The site on the acyl-CoA thioester hydrolase YbgC from Veillonella posed a mixed chemical problem. A binder had to satisfy the backbone hydrogen-bonding groups of a β-strand, cover hydrophobic side chains and accommodate the polar and charged residues around them.

Target sequence: MHIASVNVRFYETDMMGIAHHSNHFRWFEMARIEFLRQIGVTLWDMMNEDIVFPIMNVSCNYKEPANFDDELHIETYLVKMTRAQMIFRYRMRRVSDGALLATGETKNAFMSKSTGKIVRLDDTFYQPMLAAVEEMPNE

Starting minibinder, 68 residues: SYDESVSIDYKYVRDENGKLADAPEIVKAKLNGKELTYKKQDDGSYKFFTEDGEQVPLDLHPPRVYLN

All structures and changes in binding described here were predicted, not measured. Each step made replacements in the template, meaning the best binder so far. Residues belong to the binder unless identified as the target's.

## Step 1: Asp3→Ser and Val6→Glu

Asp3 grazed target Asn61, Tyr62 and Lys63, while Val6 paired its backbone with target Cys60 and rested against target Tyr62. The double replacement was strongly disfavored by the calculation. No reliable pose emerged, possibly because a charge at position 6 suited its aromatic surroundings poorly, although the replacements were not tested separately.

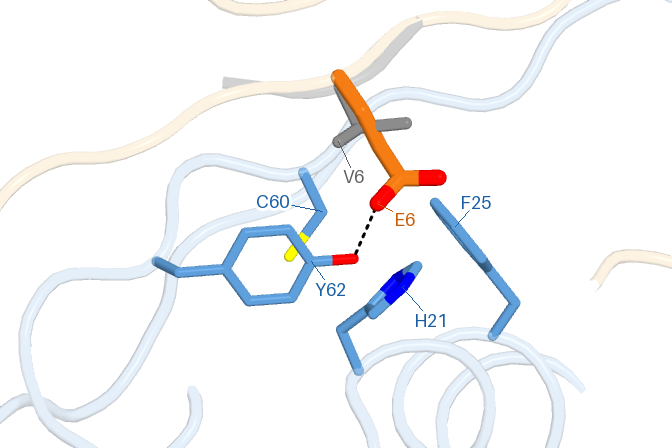
Val6→Glu near target Phe25, Cys60 and Tyr62, with the old side chain gray, the new one orange and target residues blue. In every panel, a dashed line is a polar contact in that particular model; the description keeps to bonds found in a majority of the models.

## Step 2: Val65→Phe

Val65, in a loop, lay against target Val52 and Pro54. Enlarging it was predicted to be neutral. Phenylalanine kept both contacts and reached target Met111, but the template stayed unchanged.

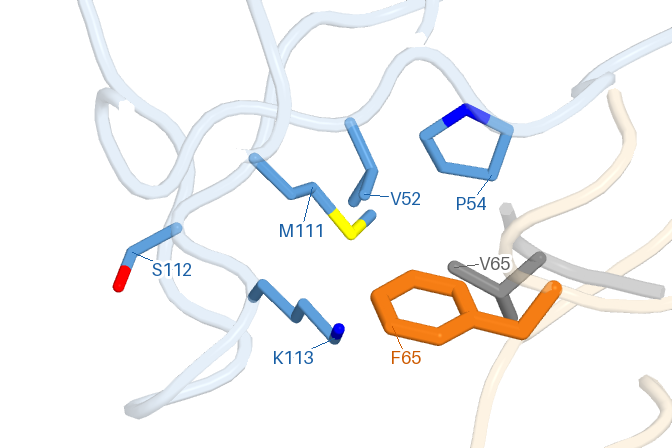
Val65→Phe beside target Val52, Pro54 and Met111.

## Step 3: Tyr2→His and Val6→Leu

Tyr2 covered target Lys63, Glu64 and Pro65, and Val6 met target Cys60 and Tyr62. Together, the replacements left predicted binding about the same. His2 made little contact, while Leu6 kept the backbone pairing and leaned on target Phe25, suggesting room for another aliphatic residue.

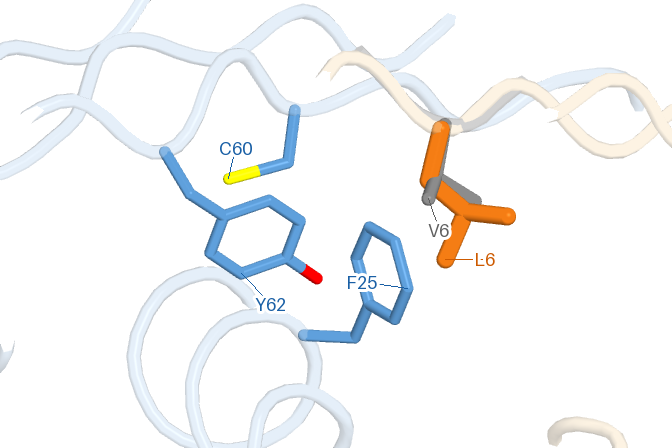
Val6→Leu among target Phe25, Cys60 and Tyr62.

## Step 4: Tyr12→Pro

Loop residue Tyr12 contacted target Pro54, Ile55, Met56 and Met111 and hydrogen-bonded to the target Ile55 backbone. Proline was predicted to strengthen binding and entered the template. It retained only target Met56 and Met111, but Lys19 now touched target Ser114, and Leu20 gained packing and a backbone hydrogen bond with target Lys113. The rigid ring may have positioned the following loop better.

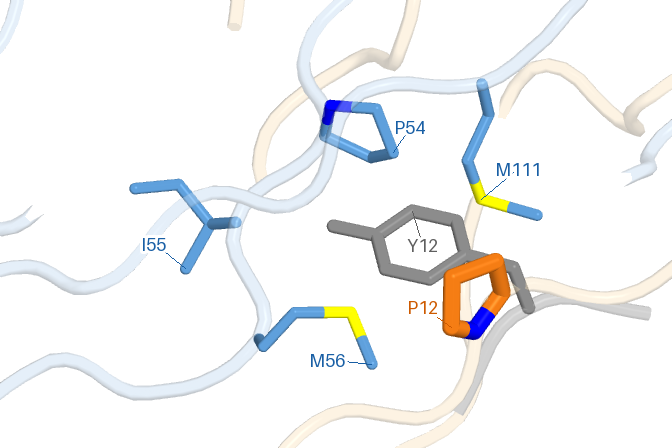
Tyr12→Pro with target Pro54, Ile55, Met56 and Met111.

## Step 5: Ser7→Glu

Ser7, on the pairing strand, hydrogen-bonded to target Asn57. The calculation was indifferent to glutamate, which preserved that bond and added contact with target Ser59. Either polar side chain apparently sufficed.

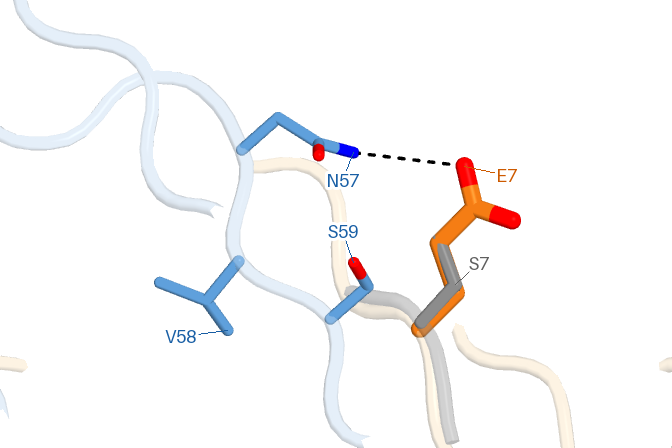
Ser7→Glu alongside target Asn57, Val58 and Ser59.

## Step 6: Leu20→Arg and Asp22→Glu

Leu20 nestled against target Met111, Lys113 and Gly116 and bonded through its backbone to that lysine, which Asp22 only brushed. The pair was predicted to weaken binding greatly. Neither new residue held a steady contact, and Lys19, Leu58 and Pro63 lost packing. Charging a hydrophobic anchor was a plausible cause, though Glu22 may have contributed.

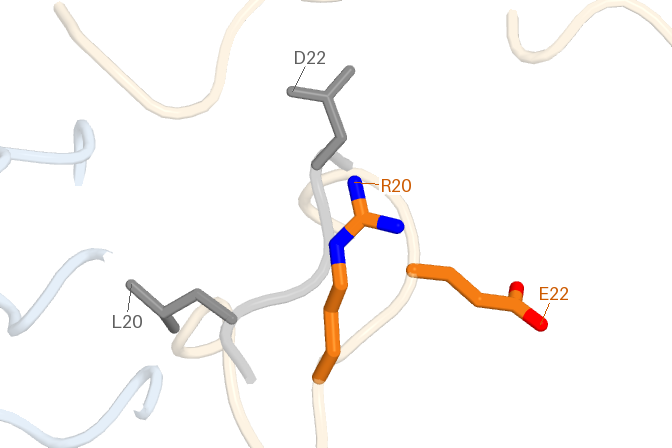
Leu20→Arg and Asp22→Glu, with the old binder overlaid on the new pose.

## Step 7: Ser5→Thr and Leu67→His

Ser5 made only glancing contact with target Cys60 and Asn61, as did Leu67, near the C-terminus, with target Glu29, Ile33 and Leu43. The calculation favored the pair, and both were carried forward. Thr5 hydrogen-bonded to target Asn61, while His67 lay against target Glu29 and hydrogen-bonded to it. Giving loosely placed residues polar partners probably helped.

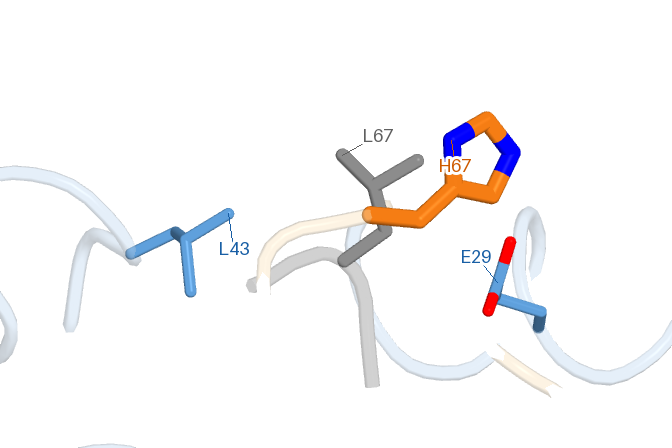
Leu67→His near target Glu29 and Leu43.

## Step 8: Thr5→Ser and Leu20→Ile

Thr5 bonded to target Asn61, and Leu20 sat against target Met111, Lys113 and Gly116. This combination was predicted to be neutral. Ser5 lost the hydrogen bond, whereas Ile20 kept its backbone pairing and traded target Gly116 for target Val52 and Pro54. The effects could have been small or could have cancelled.

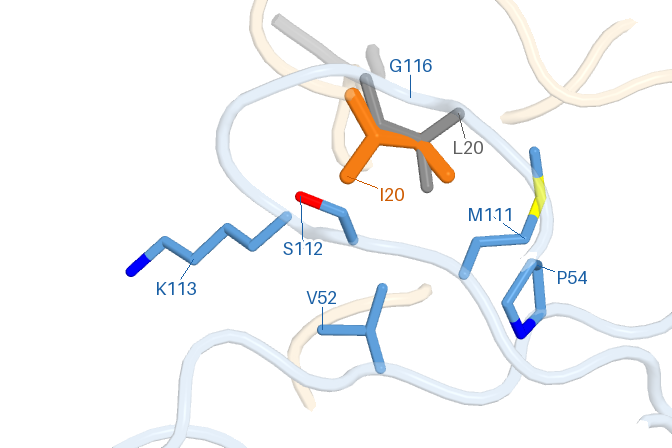
Leu20→Ile among target Val52, Pro54, Met111 and Lys113.

## Step 9: Val6→His

Val6 still paired with target Cys60 and touched target Tyr62. Histidine was predicted to be highly deleterious. Both interactions survived, so the contacts did not explain the result; a polar ring may have been costly to bury.

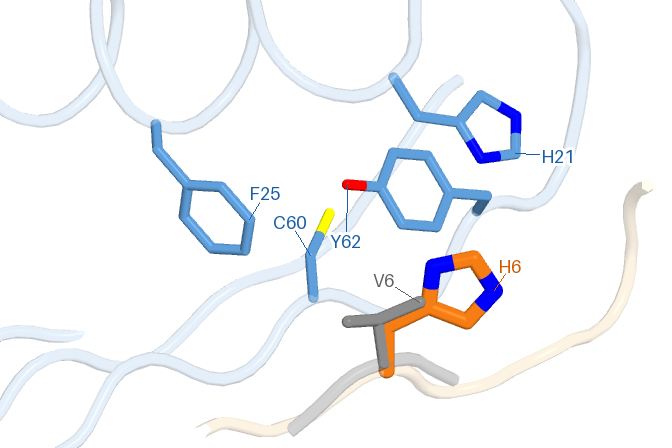
Val6→His with target His21, Phe25, Cys60 and Tyr62.

## Step 10: Pro63→Gln

Loop residue Pro63 rested on target Ile55. Its replacement was disfavored by the calculation. Glutamine found no lasting partner, so the binder gave up a nonpolar contact and perhaps some loop rigidity.

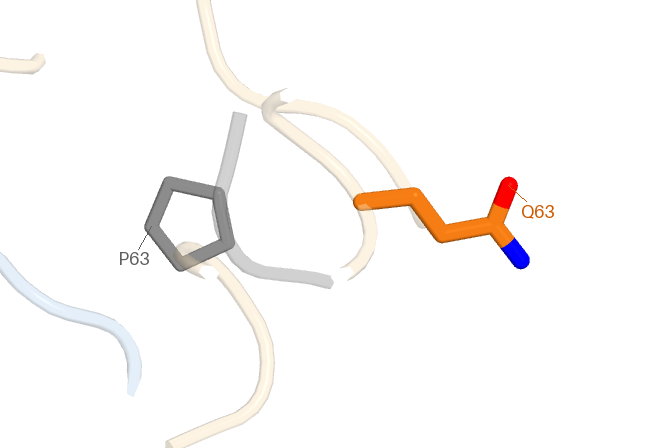
Pro63→Gln, with the old binder superimposed on the new pose.

## Step 11: Gly18→Ala

Gly18 skimmed the target loop at Ser114, Thr115 and Gly116. Adding a methyl group was predicted to weaken binding. Alanine also made little contact, which left the cause unclear, but the binder's loop may have needed backbone angles that glycine adopts most easily.

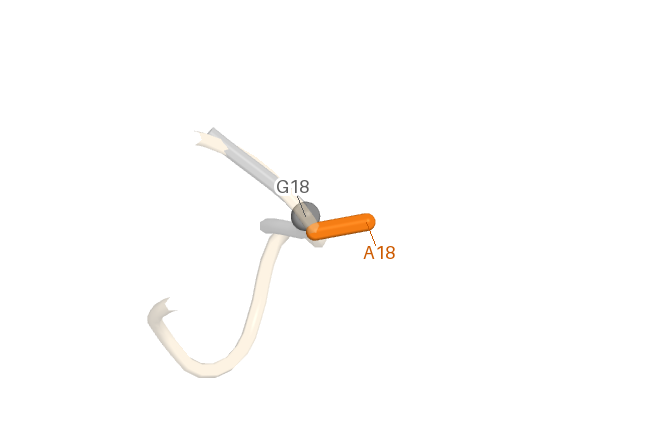
Gly18→Ala in close-up.

## Step 12: Gly18→Pro

The same glycine, lightly touching that target loop, next became proline. The calculation disfavored this heavily. Pro18 met target Gly116, but Arg14 lost its hydrogen bond to the target Thr115 backbone, and Lys19 and Leu20 left target Ser114 and Met111, respectively. This again suggested a loop shape dependent on glycine.

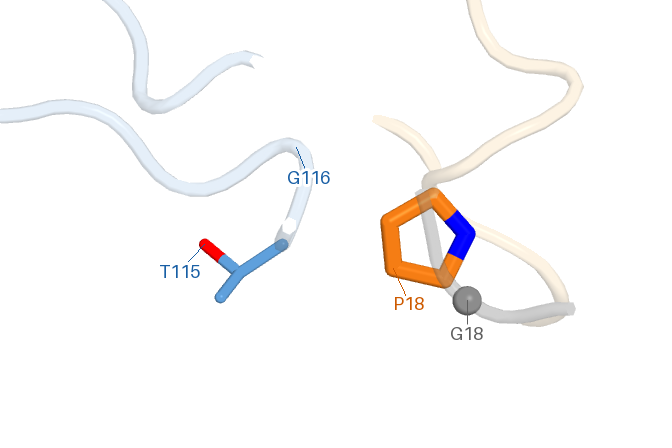
Gly18→Pro beside target Thr115 and Gly116.

## Step 13: Val6→Ser

Val6, next to target Cys60 and Tyr62, was exchanged for a small polar residue. Binding was predicted to weaken sharply, and no dependable pose was found. With the glutamate, leucine and histidine variants, this pointed to a need for an aliphatic side chain.

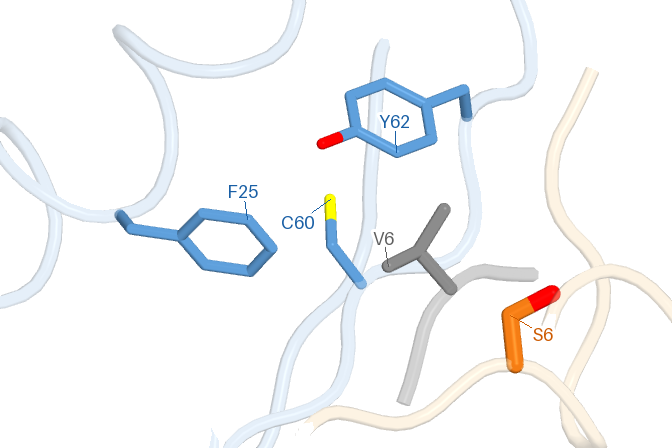
Val6→Ser, laid onto the template's pose, with target Phe25, Cys60 and Tyr62.

## Step 14: Asp59→Met

Asp59 used its backbone to hydrogen-bond with Ser22 in a target helix. Methionine was neither favored nor disfavored by the calculation. The bond disappeared, but Leu60 gained contact with the same serine, perhaps compensating.

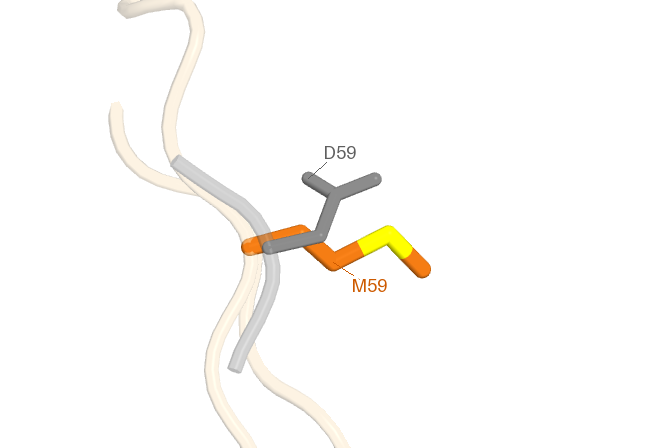
Asp59→Met in close-up.

## Step 15: Pro12→Gly and His67→Phe

Pro12 touched target Met56 and Met111, and His67 bonded to target Glu29. Replacing both was predicted to be deleterious. Gly12 had no stable contact, the Lys19 and Leu20 interactions gained in step 4 vanished, and Phe67 shifted to target Leu43 and Trp44. A looser loop, the lost histidine bond or both could have been responsible.

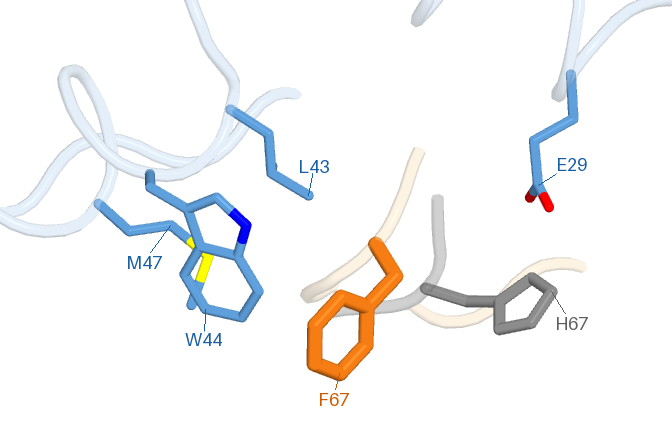
His67→Phe near target Glu29, Leu43, Trp44 and Met47.

## Step 16: Tyr10→Phe

Strand residue Tyr10 lay on target Ile55 and paired with the target Met56 backbone. Removing its hydroxyl was predicted to be neutral. Phenylalanine kept these interactions and added packing against target Met56 and Val58, so the hydroxyl seemed dispensable.

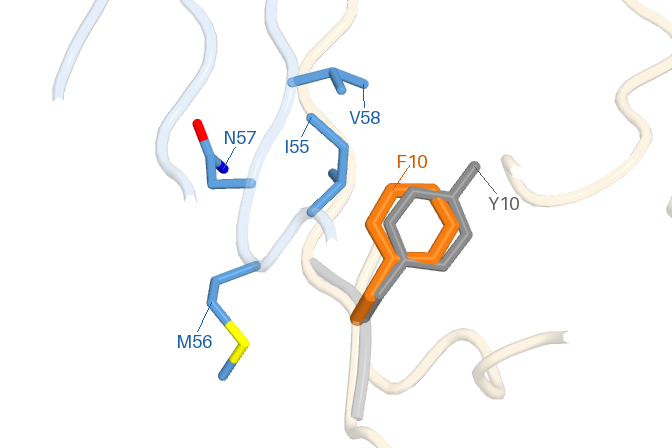
Tyr10→Phe along target Ile55, Met56, Asn57 and Val58.

## Step 17: Leu58→Tyr

Leu58 reached from a loop to target His21 and Ser22. Tyrosine was disfavored by the calculation. It contacted and hydrogen-bonded to target His21 but left the serine, while Val65 lost target Val52. The larger ring may have displaced this part of the binder.

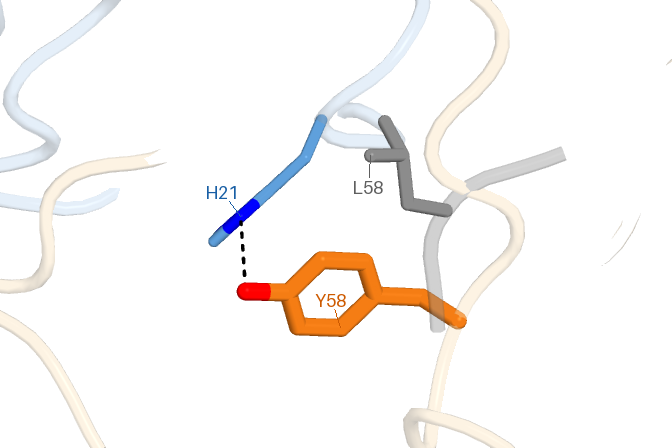
Leu58→Tyr near target His21, with the old binder overlaid on the new pose.

## The final design

The best design carried Ser5→Thr, Tyr12→Pro and Leu67→His, and the calculation favored it by a wide margin over the start.

Final sequence: SYDETVSIDYKPVRDENGKLADAPEIVKAKLNGKELTYKKQDDGSYKFFTEDGEQVPLDLHPPRVYHN

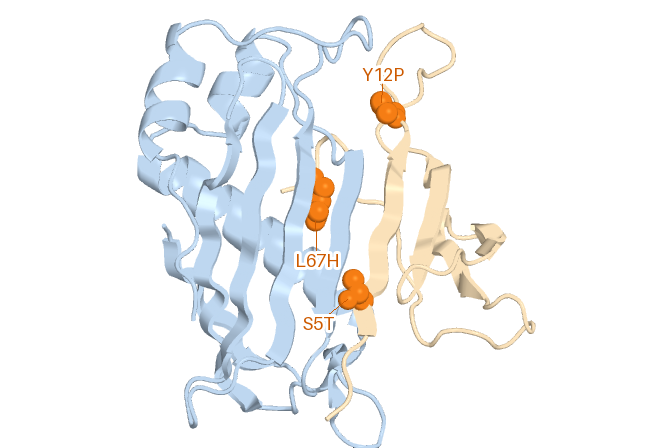
The final complex, with the target pale blue, the binder pale orange and the side chains of Thr5, Pro12 and His67 as orange spheres.

The predictions favored a binder whose residues 4, 6, 8 and 10 paired backbones with target Tyr62, Cys60, Val58 and Met56. Along that strand, position 6 called for an aliphatic side chain, position 7 accepted serine or glutamate, and position 10 accepted tyrosine or phenylalanine. The following loop did best with Pro12, Gly18 and a branched hydrophobic residue at position 20 against target Met111.

Elsewhere, the predictions preferred Leu58 beside target His21 and Ser22, Pro63 on target Ile55, and the combination of Thr5 and His67, bonded to target Asn61 and Glu29. They argued against polar or charged residues at position 6, alanine or proline at 18, tyrosine at 58, glutamine at 63 and probably a charge at 20. Extra contacts alone, as with Phe10 and Phe65, brought no predicted gain.